# Design review: a minibinder against carbon monoxide dehydrogenase

The binder covers a patch of bacterial carbon monoxide dehydrogenase where a helical stretch lies beside a short loop between strands. The middle of the patch is hydrophobic, and positively charged side chains flank it.

Target sequence: MIIEGKFNIKDVPIQKVWDTMLKADTLAAVVPGAEKIVAVDDKTYDCLVKQSVGPISVKLQFQMVLTEKRPPNYIKAEGKGEALGKMGTFNVVLEVNMKEVTPKDIEVSYVTDANIVGKLATFGERIMRAKAKTIGEEITKNLQAKLSAAK

Starting binder, 94 residues: DRRIEIIREIIADLEILLKRPLTKEEQEKLLNKFDEVISITKDEKTLEHISLAKGLTVILFVDPEGGTEEVVKYVVRYAIKELKKAIAQIRRNN

Backbone model:
């Protein structure tokens, strides 16, 4: 299942976007439902994230590994984990590209390839895609707000 | 409207589920009704409501160790509410 998105970050130089968005504290603040995001080394994050699909609440426990970094423009990350309570397993490959449109107008594009197995997959691709899009939009909003507050 | 007719039949089946479990045959017939209405619906908003209701219904059938009677009823009522939103969306589009 492929999910794509694009957004702009305003009034922040690309190097500051790069430096800020890889911090575990930033990710914990911008990822909706994040209960724990900690860096275990320079490329690996342990994550616990609570999400809902309708009335069903699930905790996602997973590890994200940065498999490629080309500062300040490109990141590739891979994640594997489970939805607790025997709700399923998933894996994800995320690619993020950042481009200066101007020195203070950064275009961010992402491509996510996600695979879900188990009870959570019974919702089907339509519902999972809609959920993933909502999460991406919230991350975008929260990231812009965090970067704007930090000047 | 054939979509609204099918959705009302699905709601009636879900209301039975509030009172007793469905047999495997009843479960299969209910899921076939979901598939039928999805196959003849093009509107994405309407499809999201129906698909969410279907996913919740499937979880109740595949997770027999699932929640208490209270949790099951809550999930069933949520699915019915989503299906009523689907009917409302169809009427707005007509």

Nothing here has been tested at the bench, so all structures and effects on binding are computational predictions.

At the start, the binder's third helix lies across target T122, F123, R126 and I127. Its fourth helix meets the target loop at G54 and P55, and the turn between these helices reaches target K119. Each variant is built on the incumbent, the best design so far, and compared with it. Changed positions always belong to the binder.

## The third helix over target F123 and I127

The first variant changes S to W at position 51, where the serine rests against target I127. In terms of predicted binding, this is a step backward from the incumbent. The variant has no reliable modelled placement, but a bulky indole plausibly cannot fit where a serine sits.

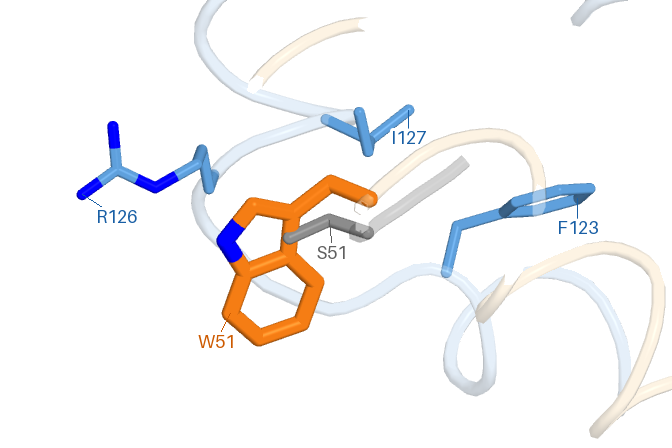
S to W at position 51, with the old side chain in gray, the new one in orange, and target F123, R126 and I127 in blue. In every panel, a dashed line is a polar contact in that particular model; the discussion ignores those that don't recur across predictions.

The same serine beside target I127 is next changed from S to Q at position 51. The computed outcome is a loss of binding. No dependable contacts emerge, though the two results together suggest limited room for longer side chains, even polar ones.

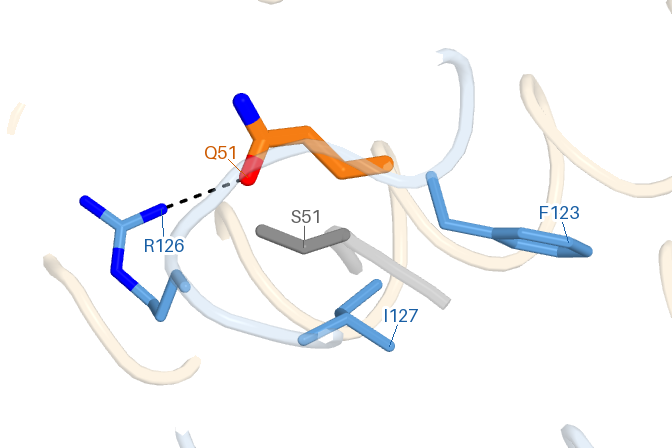
S to Q at position 51, near target F123, R126 and I127.

G to V at position 55 replaces a glycine that only grazes target T122 and F123. Once this change is made, the modelled interaction is undermined. The new geometry is uncertain; the absence of a side chain may be what lets the helix approach closely.

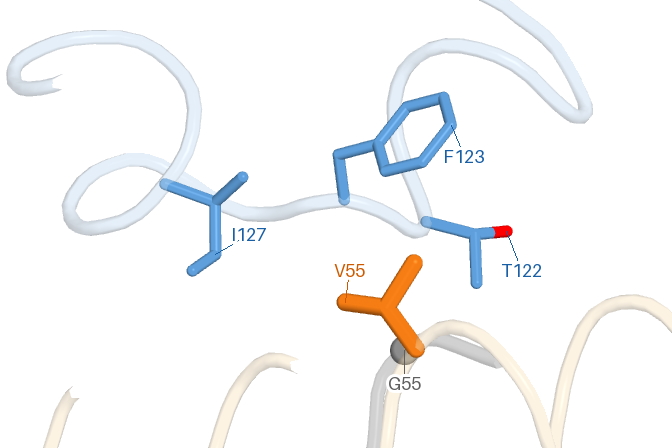
G to V at position 55, with target T122, F123 and I127.

## The target loop and its surroundings

One variant combines L to Q at position 56 with Y to F at position 78. The leucine contacts target P55, I56 and F123, and the tyrosine covers target G54 and P55. Predicted binding is far worse than the incumbent's, with no trustworthy bound structure. A polar amide among hydrophobic residues could be costly, as could the missing hydroxyl, and the two effects cannot be separated.

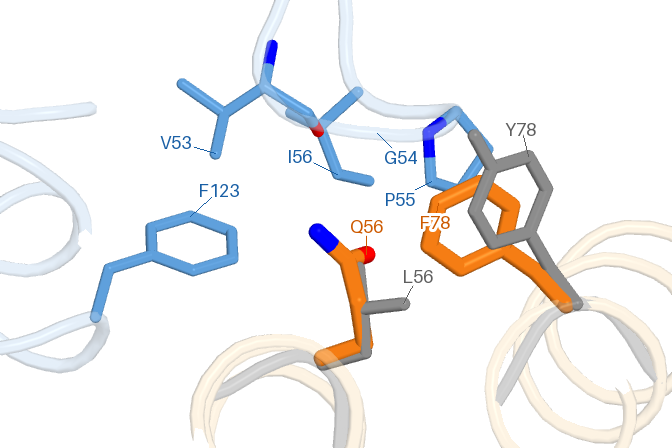
L to Q at position 56 and Y to F at position 78, overlaid on the earlier design's pose with target V53, G54, P55, I56 and F123.

Y to I at position 78 alters only the residue over target G54 and P55. For this variant, binding probably deteriorates sharply. Its placement is unresolved, but a short, branched side chain seems unlikely to cover the loop as a flat ring does.

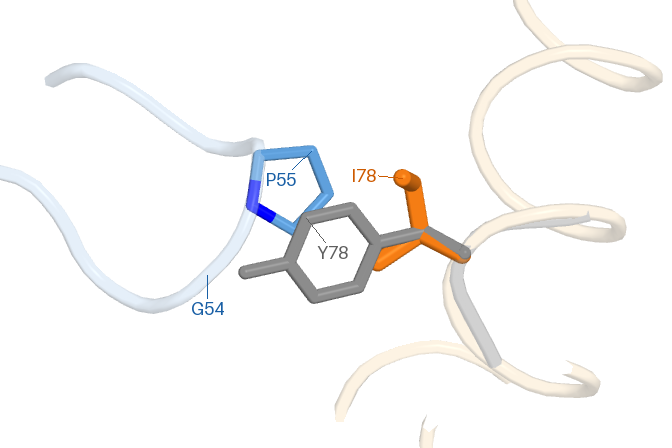
Y to I at position 78, overlaid on the earlier design's pose beside target G54 and P55.

L to F at position 52 exchanges a leucine that touches target G54 and F123. The expected effect on affinity is detrimental. The ring's contacts cannot be assigned with confidence; it may be too large for the space between the target's loop and helix.

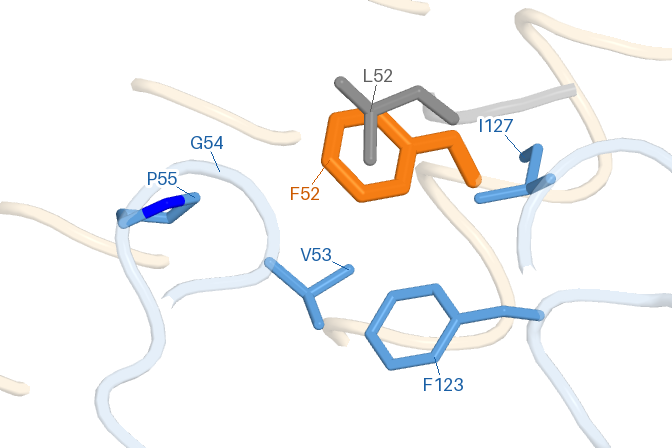
L to F at position 52, among target V53, G54, P55, F123 and I127.

## Across the patch, from target R126 to K119

E to K at position 48 reverses the charge of a side chain lying against target R126. For predicted binding, this is a step back from the incumbent. No clear binding mode results, and repulsion between lysine and arginine is a reasonable guess at the cause.

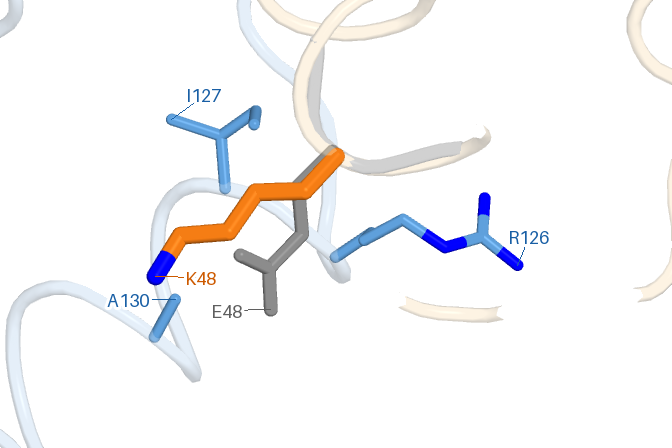
E to K at position 48, overlaid on the earlier design's pose with target R126, I127 and A130.

I to F at position 59 replaces an isoleucine that leans on target F123. The predicted outcome is a gain in binding, and the variant becomes the incumbent. The phenylalanine keeps that contact and also reaches target I56, M87 and K119, while binder V62 settles against target T122. The ring appears to fill a largely hydrophobic recess that isoleucine leaves open.

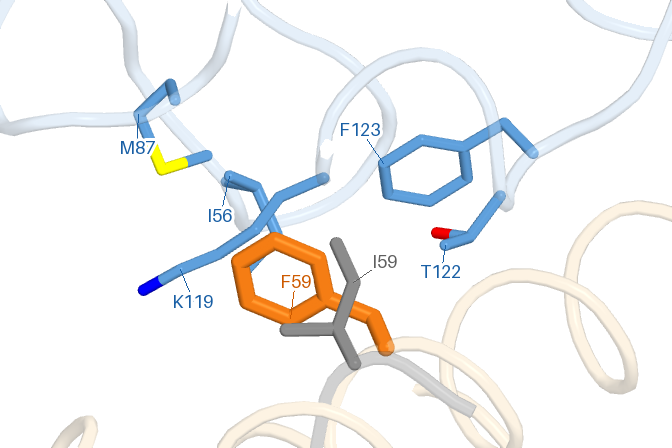
I to F at position 59, with target I56, M87, K119, T122 and F123.

With binder F59 carried forward, Y to L at position 78 replaces the ring over target G54 and P55. The modelled interaction is severely undermined, leaving no reliable arrangement to inspect. As with isoleucine, hydrophobicity alone seems no substitute for the tyrosine.

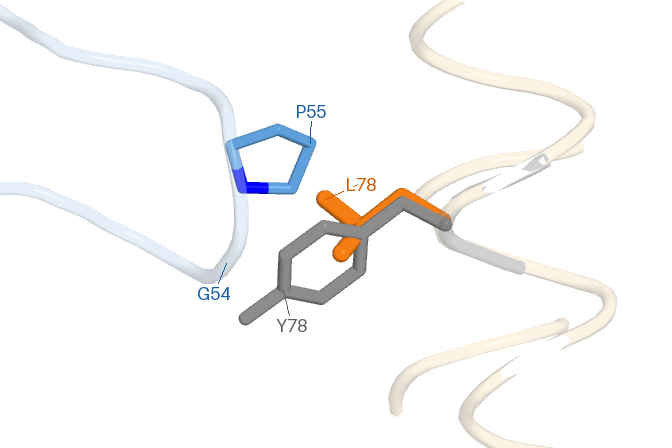
Y to L at position 78, overlaid on the earlier design's pose beside target G54 and P55.

G to Q at position 55 adds a side chain where glycine skims target T122 and F123. Computed binding is far worse than that of the incumbent. The bound geometry is again unsettled, but valine and glutamine differ so much chemically that lack of space is the likeliest shared cause.

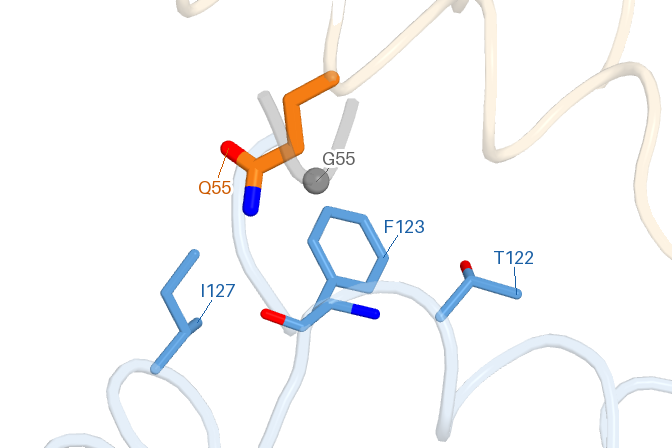
G to Q at position 55, near target T122, F123 and I127.

The next variant pairs S to D at position 51 with D to E at position 63. The serine touches target I127, and the original aspartate forms a salt bridge with target K119. Binding probably persists about unchanged, and the incumbent stays. Binder D51 keeps the I127 contact and adds a salt bridge to target R126, while binder E63 still pairs with K119. The added bridge may only repay the cost of stripping water from a carboxylate.

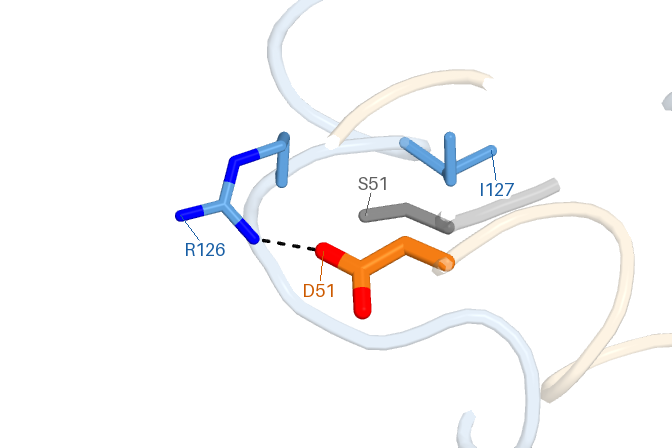
S to D at position 51, with target R126 and I127.

F to T at position 59 exchanges the ring that contacts target I56, M87, K119 and F123. The predicted effect on affinity is strongly detrimental. There is no credible docked structure, but a small polar residue would presumably leave the recess empty.

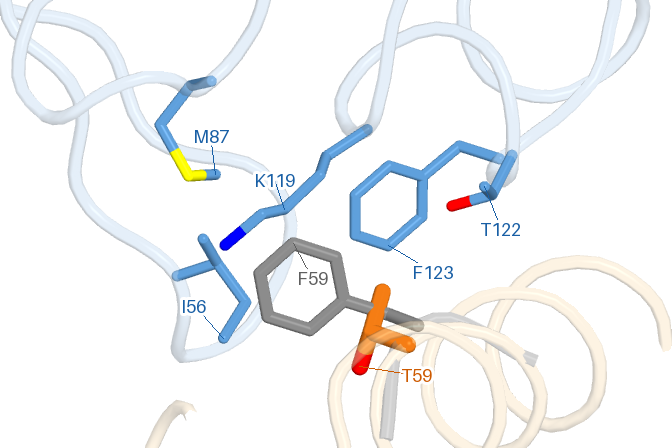
F to T at position 59, overlaid on the earlier design's pose with target I56, M87, K119, T122 and F123.

S to D at position 51 returns alongside Y to R at position 74; the old residues touch target I127 and P55, respectively. In terms of predicted binding, the pair is neither a gain nor a loss, and it is not kept. Binder D51 again bridges to target R126, binder R74 only brushes P55, and binder V62 loses contact with target T122. These shifts may cancel, or each may matter little.

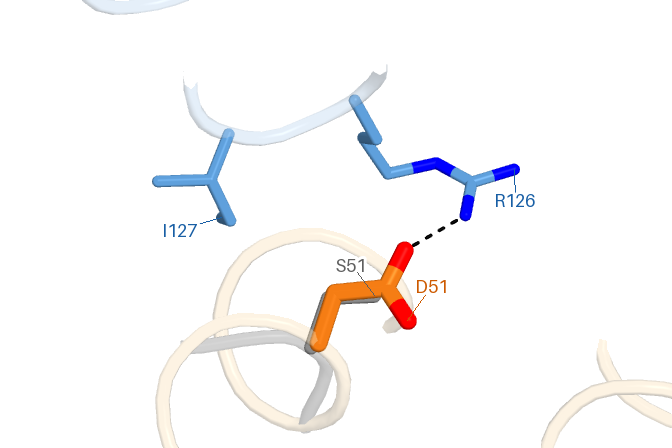
S to D at position 51, beside target R126 and I127.

F to Y at position 59 adds a hydroxyl to the ring lying among target I56, M87, K119 and F123. The computed outcome is no real change in binding, so phenylalanine stays. Tyrosine touches the same residues, which suggests that the aromatic ring is what counts.

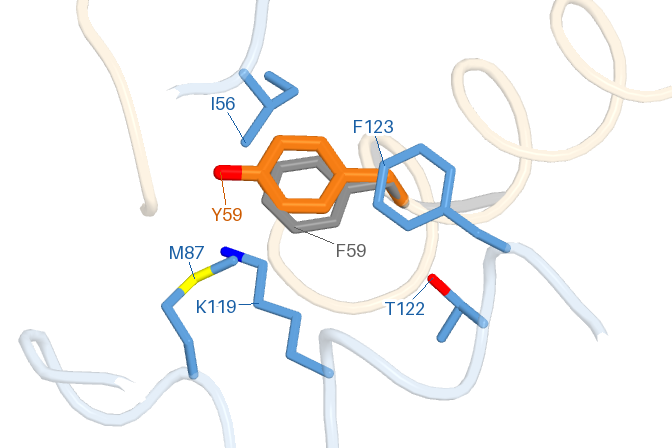
F to Y at position 59, with target I56, M87, K119, T122 and F123.

## The charged flanks

L to F at position 47 replaces a leucine resting on target R126. Once the change is made, the predicted interaction is weakened. Phenylalanine lies against the same arginine, so the contacts do not explain the loss.

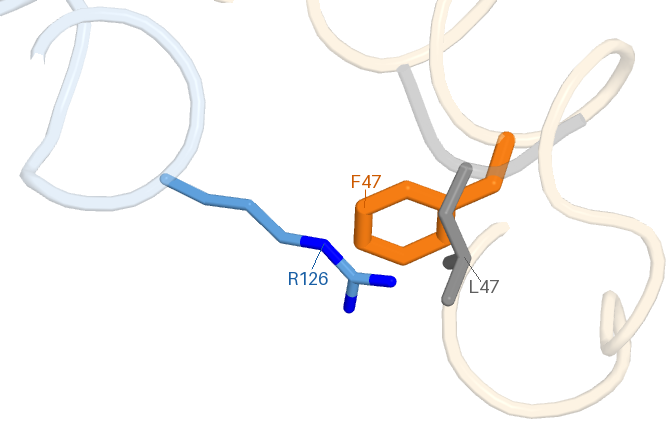
L to F at position 47, next to target R126.

D to E at position 63, now on its own, lengthens the acid that touches and pairs with target K119. Expected binding is on par with the incumbent's, and the change is set aside. Glutamate keeps both the contact and the salt bridge, perhaps because the flexible lysine accommodates either length.

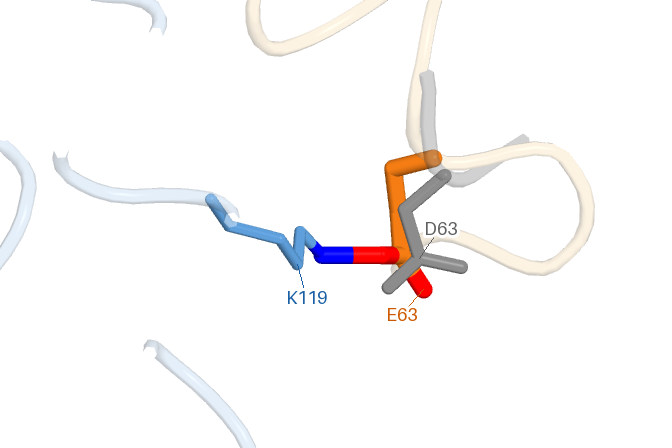
D to E at position 63, next to target K119.

E to L at position 48 replaces a glutamate that, in the incumbent, makes only glancing contact with target R126, I127 and A130. Binding probably improves, and this variant becomes the incumbent. The leucine sits against R126, plausibly along the nonpolar part of its side chain. Given the earlier lysine result, this position seems to reward packing without added positive charge.

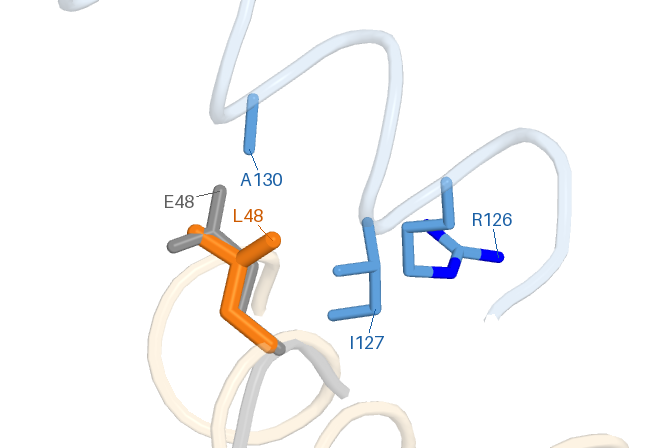
E to L at position 48, with target R126, I127 and A130.

On the design carrying L48 and F59, V to A at position 58 comes with G to D at position 67. The valine contacts target T122, and the glycine has no consistent partner on the target. The predicted effect on affinity is beneficial, and both changes are kept. Binder A58 still touches T122, and binder D67 forms a salt bridge with target K119 as binder D63 lets go of it. Backbone hydrogen bonds appear between binder G55 and target T122, and between binder F59 and target K119 and T122. The smaller alanine may let the helix sit closer, and the new acid may hold the lysine more favorably, but neither change can be credited alone.

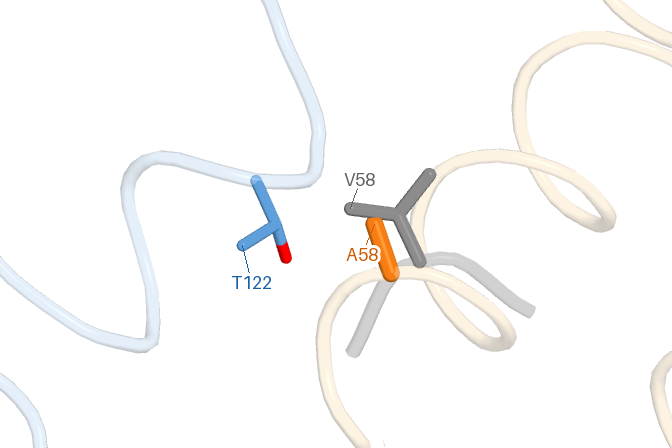
V to A at position 58, next to target T122.

## The whole interface

The best design overall carries E to L at position 48, V to A at position 58, I to F at position 59 and G to D at position 67. It is predicted to bind far better than the start, and its interface is modelled with confidence.

Final binder: DRRIEIIREIIADLEILLKRPLTKEEQEKLLNKFDEVISITKDEKTLLHISLAKGLTAFLFVDPEGDTEEVVKYVVRYAIKELKKAIAQIRRNN

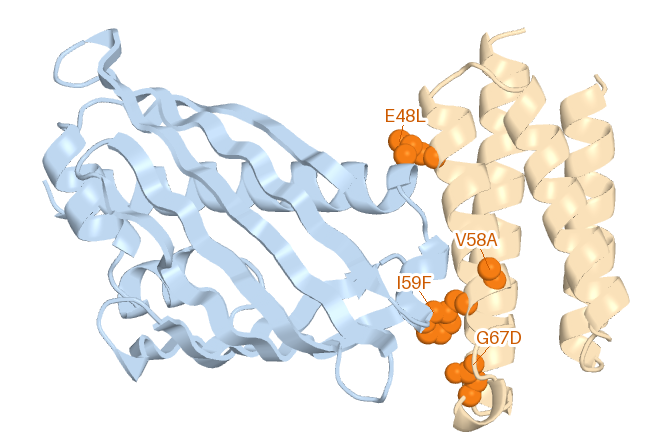
The final complex, with the target in pale blue, the binder in pale orange, and side chains that differ from the start as orange spheres.

The predictions favor aromatic rings at two binder positions. At 59, phenylalanine or tyrosine reaches target I56, M87, K119 and F123, whereas isoleucine does less well and threonine far less well. At 78, tyrosine covers the target loop, and both aliphatic replacements carry a large predicted cost. Binder L56 is also worth keeping for its hydrophobic contacts, although its only replacement comes paired with another change.

Along the third helix, the predictions favor a close fit: glycine at 55, a short side chain such as serine or aspartate at 51, and leucine over phenylalanine at 47 and 52. Extra bulk at these positions is best avoided.

On the flanks, the favored design places an acid near each positive charge, with binder E44 at target R126 and binder D67, introduced together with A58, at target K119. A further salt bridge from position 51 brings no evident predicted gain. At position 48, the predictions favor a leucine against target R126 over glutamate, and argue against lysine.